Q: The target is a DUF4258 domain-containing protein from Neisseria polysaccharea: MYHNDTLQGGEMTKQEIIRQIRQAAASGKILYTQHAIERMQQREISRLMVVQCLLAGTSTRPAFHNTAHQTYECRISHYAAGTNYDVVAAISPQRPDAIIVTVINTDDRD

The starting design is a 71-residue minibinder: PPNHQLSWAEAEDLFDAVAREEGVDIEFSQLSDEESDAFMEAQNGVPEGETYRENFMRRARAWLARYRAAQ

Where do they meet?

A: The binder's first two helices and nearby loops cover several target strands and loops, including Arg61 through His69, and a helix bearing His35, Arg39 and Arg43. All structures and binding outcomes here are computed predictions, not laboratory measurements.

Q: Binder Ala9, in the first helix, rests against target His35. How does predicted affinity change with A9T?

A: It falls, and the binder can no longer be placed reliably. Threonine's branched side chain may crowd a spot that suits a methyl group.

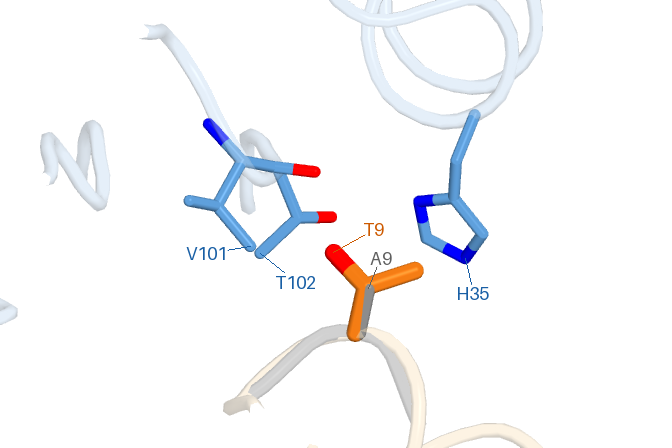
A9T overlaid on the earlier pose near His35, Val101 and Thr102, with the old side chain gray, the new one orange and target residues blue. These views use one predicted model apiece and draw its polar contacts as dashes; the description keeps to bonds found in a majority of the models.

Q: Ser36, in the binder's second helix, hydrogen-bonds to target Arg61. Characterise the effect of S36E.

A: Unfavourable: predicted binding suffers, and the pose becomes uncertain. An acid seems a natural partner for arginine, but glutamate may be too long here.

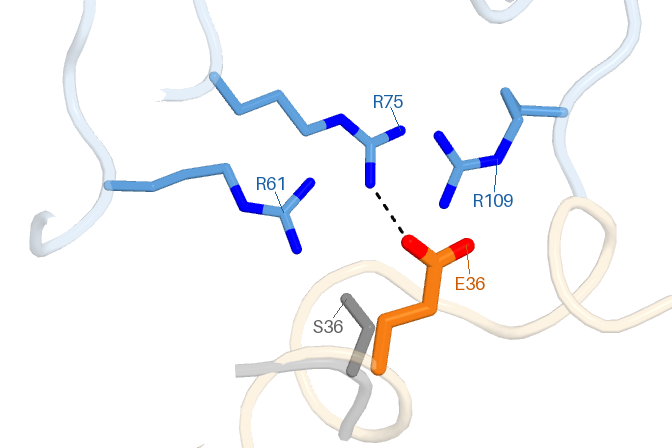
S36E with target Arg61, Arg75 and Arg109.

Q: Asp13, in the first helix, hydrogen-bonds to target His35 and forms a salt bridge with Arg39. True or false: D13T strengthens binding.

A: False; predicted binding weakens, with no dependable pose. Threonine is uncharged, so losing the salt bridge is a likely cause.

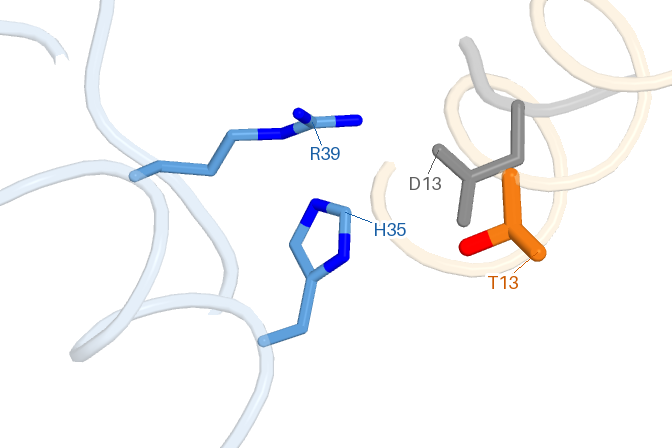
D13T with target His35 and Arg39.

Q: Gln5, in the binder's opening loop, lies against target Phe64 and Asn66 and hydrogen-bonds to Asn66, Thr67 and Ala68. Ala9 touches His35. Assuming Q5N/A9V, is binding predicted to drop?

A: Yes, steeply, and the binder's placement is unclear. Asparagine may fall short of the target loop and valine may crowd His35, but their effects cannot be separated.

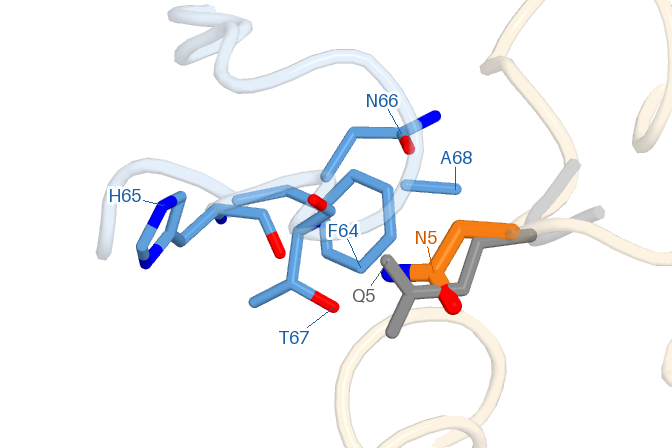
Q5N overlaid on the earlier pose, with target Phe64 through Ala68.

Q: Glu12, in the first helix, forms salt bridges with target Arg39 and Arg43. Describe the change with E12R.

A: Predicted affinity falls. The binder adopts a different pose, in which Arg12 only grazes target Val101. Reversing the charge probably turns attraction to those arginines into repulsion.

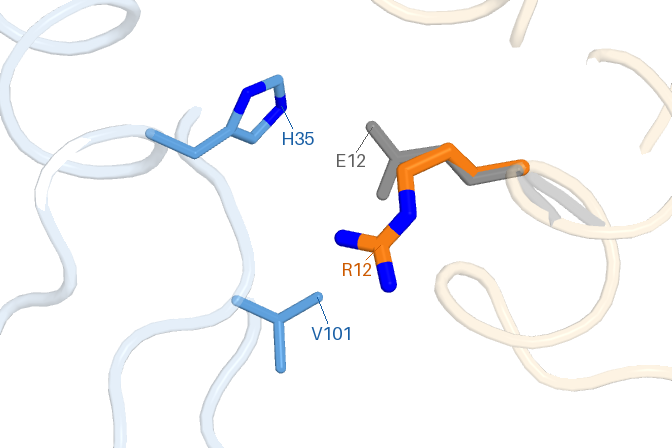
E12R near target His35 and Val101, with the old binder overlaid on the new pose.

Q: Met57, in the third helix, has no lasting contact with the target. What is the effect of M57E?

A: Strongly favourable: predicted binding improves greatly, making this the best design so far. Glu57 also stays clear of the target, while binder Asp33 loses its salt bridge to target Arg61 and Ser36 its hydrogen bond there. The contacts don't explain the gain, though extra negative charge might suit this arginine-rich site.

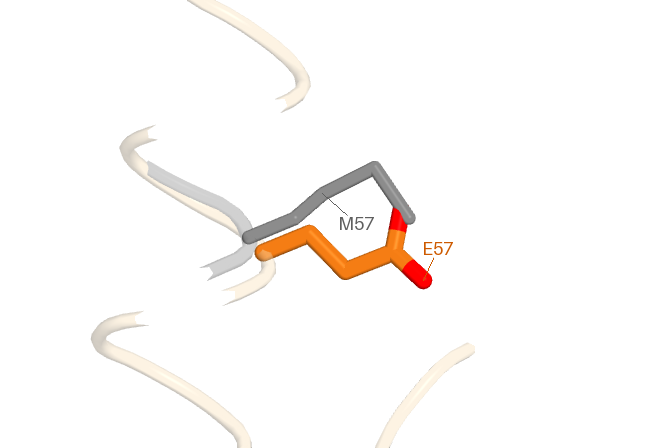
M57E, with no target residue near enough to draw.

Q: With Glu57 in place, Gln5 touches target Phe64 and Asn66 and hydrogen-bonds to Thr67 and the backbones of Thr67 and Ala68. True or false: Q5H improves binding.

A: False; it is predicted to weaken. His5 still touches Phe64 and Asn66 and bonds to Thr67, but the bonds to the target backbone disappear. Binder His4 meets Ala68, and Asp33 and Ser36 regain their links to Arg61. The ring probably cannot reproduce the bonding of glutamine's flexible amide.

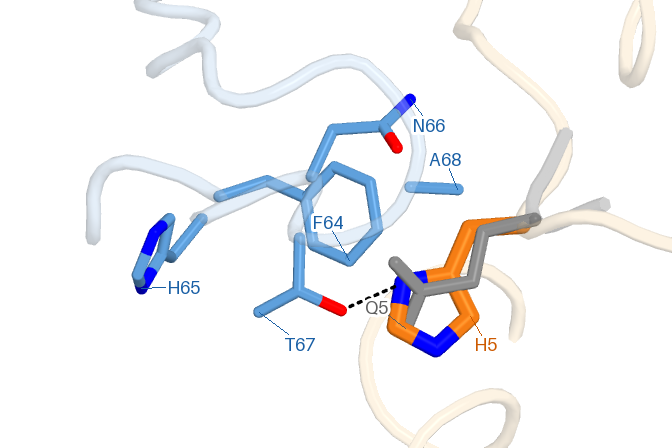
Q5H with target Phe64 through Ala68.

Q: Suppose Ala9, still against target His35, takes the swap A9L. Is binding predicted to drop?

A: Yes, sharply, and no trustworthy pose emerges. Threonine and leucine differ in polarity but both exceed alanine in size, which points to a lack of room.

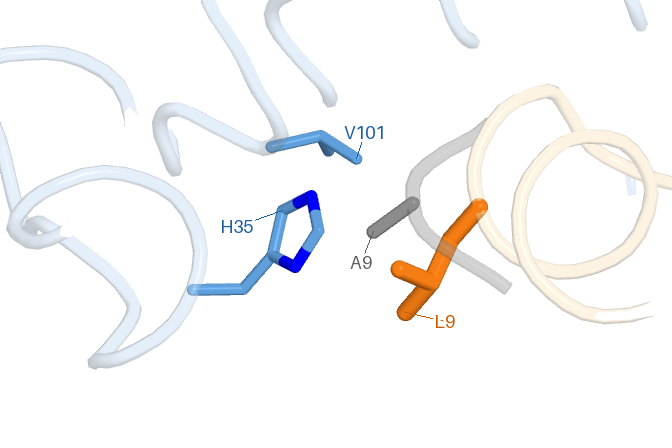
A9L with target His35 and Val101.

Q: Glu34, in the second helix, just brushes target Arg61. What happens to predicted affinity with E34H?

A: It falls a long way. His34 makes no persistent target contact, although Asp33 and Ser36 again recover their links to Arg61. So small a local change hardly explains the loss; removing negative charge near the target's arginines may matter.

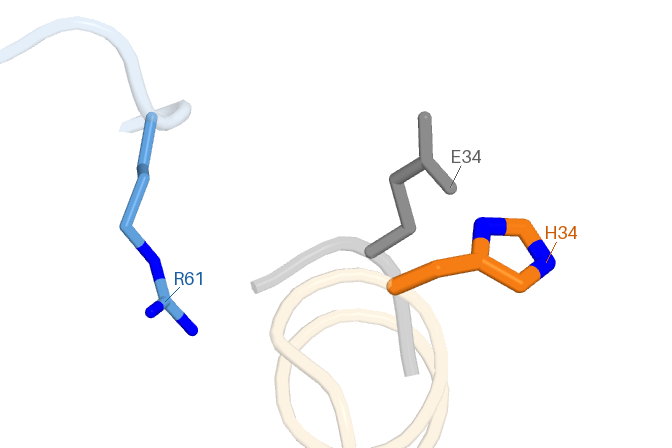
E34H with target Arg61.

Q: Asn44, also in the second helix, makes glancing contact with target His65. Characterise the effect of N44Y.

A: Favourable: predicted binding improves, and Tyr44 joins Glu57 in the best design so far. It lies against target Phe64 and hydrogen-bonds to the backbone of His65. Tyrosine probably suits this exposed strand because it offers both an aromatic surface and a hydrogen-bonding group.

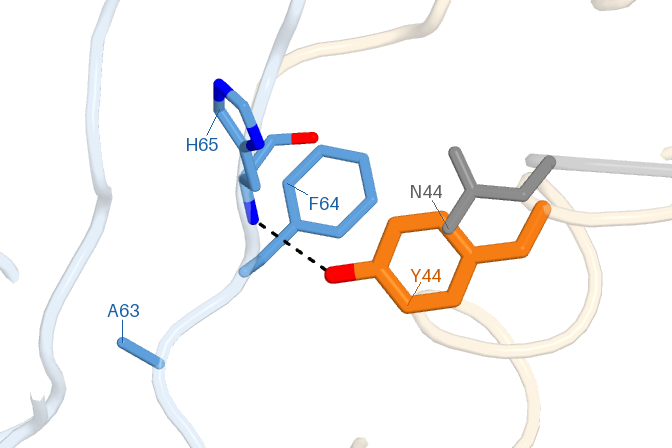
N44Y with target Ala63, Phe64 and His65.

Q: Gly45, late in the second helix, makes no regular target contact. True or false: G45R strengthens binding.

A: False; predicted binding is essentially unchanged, so the swap is not kept. Arg45 and binder Pro47 touch target Tyr2, and binder Val46 meets target His3, with a hydrogen bond between their backbones. The target's N-terminal end may be too mobile for these contacts to add much.

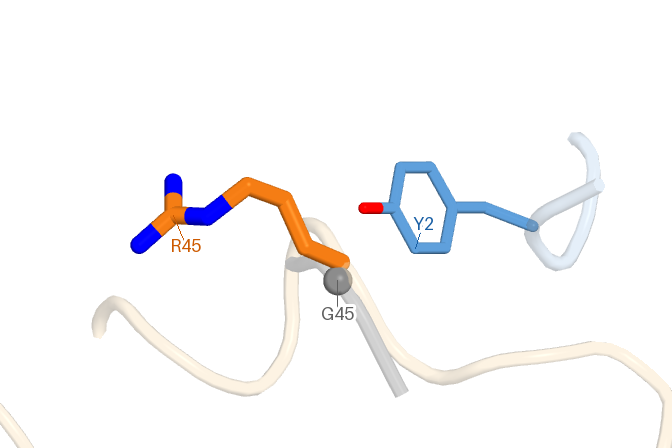
G45R with target Tyr2.

Q: Val24 sits in a binder loop without engaging the target. If V24L is introduced, is binding predicted to drop?

A: No, it is predicted to stay about level, and Val24 remains. Leucine doesn't engage the target either, so this conservative swap presumably leaves the interface alone.

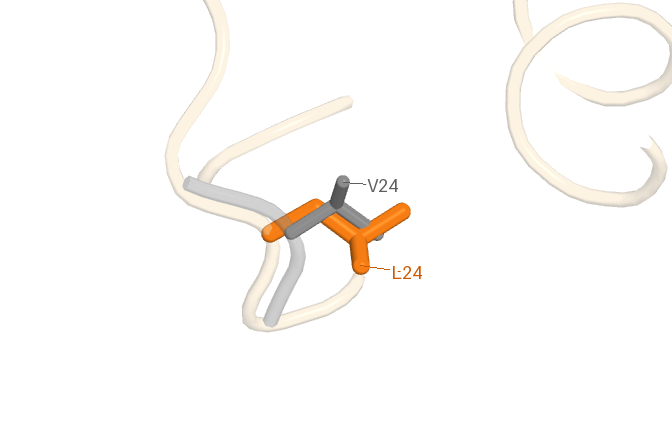
V24L, with no target residue close enough to show.

Q: Ala9 touches target His35, while Ser32, in a binder loop, has no consistent target contact. Describe the change with A9L/S32A.

A: Predicted affinity falls steeply, and the pose is unresolved. A9L did the same by itself, so crowding at position 9 could account for it. Little can be concluded about Ala32.

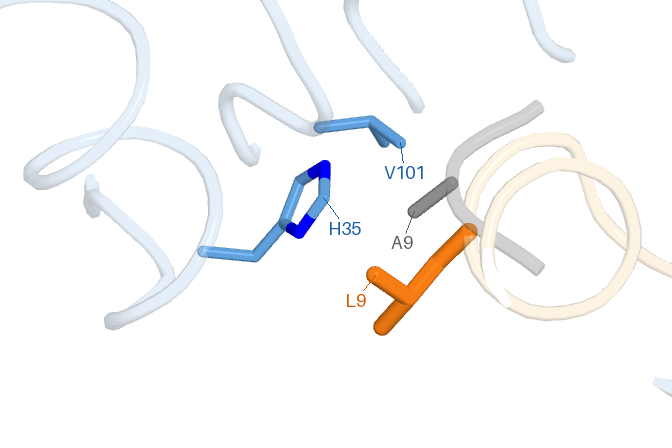
A9L with target His35 and Val101.

Q: In the best design so far, Gln5 touches target Phe64 and hydrogen-bonds to Thr67, including its backbone. What is the effect of Q5Y?

A: Unfavourable: predicted binding suffers. Tyr5 lies against Phe64, Asn66 and Thr67, and its backbone bonds to Asn66, but the hydrogen bonds to Thr67 are gone. As with histidine, ring contact seems a poor substitute for glutamine's bonding.

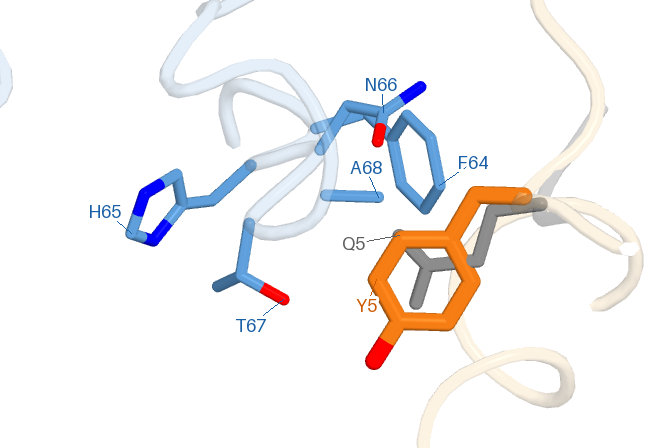
Q5Y with target Phe64 through Ala68.

Q: Glu10, in the first helix, skims target His69, and Glu48, in a loop, has no stable target contact. True or false: E10D/E48P strengthens binding.

A: True, predicted binding improves, and both swaps enter the best design so far. Neither new residue holds a target contact. Binder Glu12 now rests against target Thr102, while Asp33 loses its backbone hydrogen bond to Arg61. Proline might stiffen the loop, but the contacts offer no clear explanation and neither swap can be credited alone.

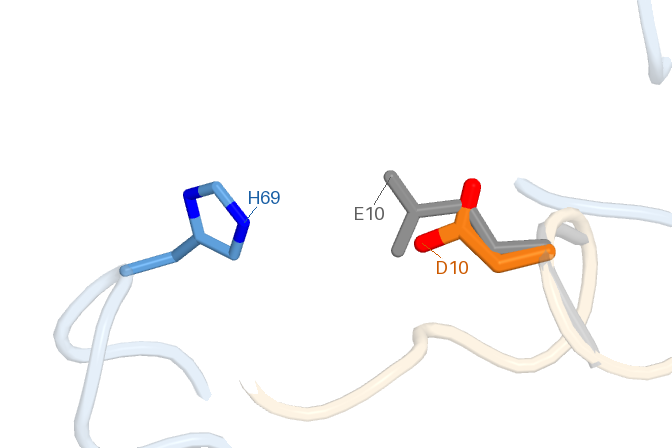
E10D with target His69.

Q: In the second helix, Asp37 lies against target Arg61 and forms a salt bridge with it, while Tyr44 touches Phe64 and bonds to the His65 backbone. Assuming D37E/Y44R, is binding predicted to drop?

A: Yes, heavily. Glu37 touches target Pro62 instead of Arg61, and Arg44 only grazes His65. Backbone hydrogen bonds also vanish from binder Gln5 to target Asn66, and from binder Ser29 and Leu31 to target Arg109. Losing the salt bridge, the aromatic contact or both could be responsible.

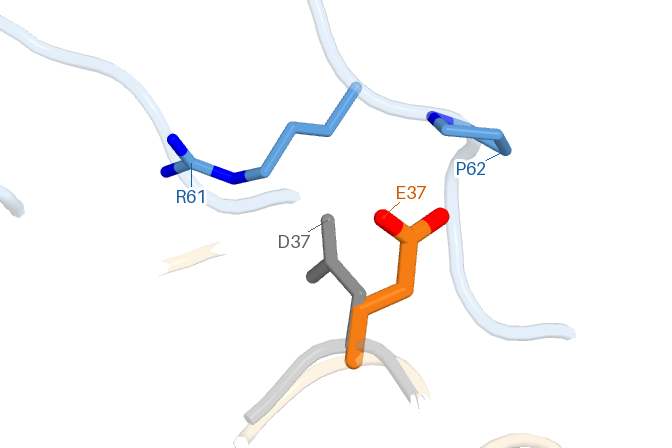
D37E with target Arg61 and Pro62.

Q: Ser29, in the loop before the second helix, touches target Ile104 and hydrogen-bonds to Arg43 and, through its backbone, to Arg109. How does predicted affinity change with S29Q?

A: It falls greatly, leaving the binder without a reliable placement. Glutamine can also hydrogen-bond, but is probably too long for the space that serine occupies.

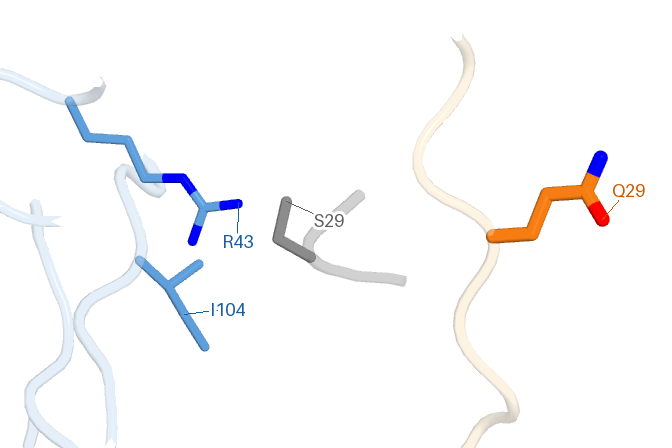
S29Q overlaid on the earlier pose, with target Arg43 and Ile104.

Q: Which design comes out best overall?

A: The one carrying E10D/N44Y/E48P/M57E, which is predicted to bind far better than the start and has a confidently modelled interface: PPNHQLSWADAEDLFDAVAREEGVDIEFSQLSDEESDAFMEAQYGVPPGETYRENFERRARAWLARYRAAQ

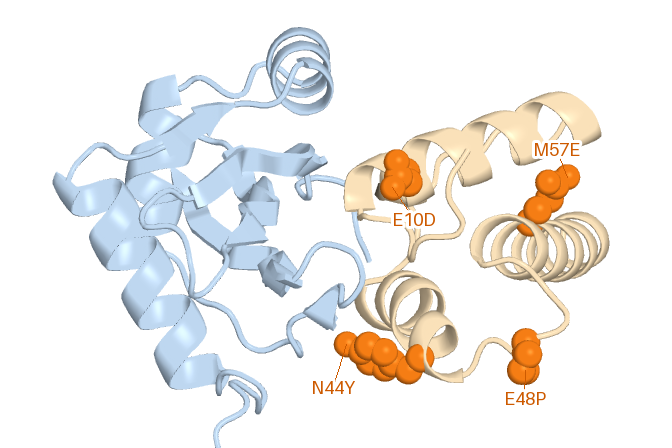
The final complex, with the target pale blue, the binder pale orange and side chains that differ from the start as orange spheres.

Q: What does this target want from a binder?

A: The predictions favour acidic side chains facing its arginines. In the final model, binder Glu12 pairs with target Arg39 and Arg43, Asp13 with Arg39, Glu27 with Arg43, Asp33 with Arg75 and Arg109, and Asp37 with Arg61. Glutamate at 57 also helps, for reasons the contacts leave open.

Around target Phe64, they favour tyrosine at binder position 44, alongside Met40 and Gln43, and glutamine at 5 to hydrogen-bond with Thr67. Binder Trp8 lies across target Glu73, Arg75, Val88 and Ile104, although no swap tests its importance.

Small residues are preferred where space looks tight: alanine at 9 against His35, serine at 29 against Ile104, and serine at 36, which ends up bonded to Arg75. The predictions argue against enlarging these, putting histidine or tyrosine at 5, or giving up the negative charge at 12, 13 or 34.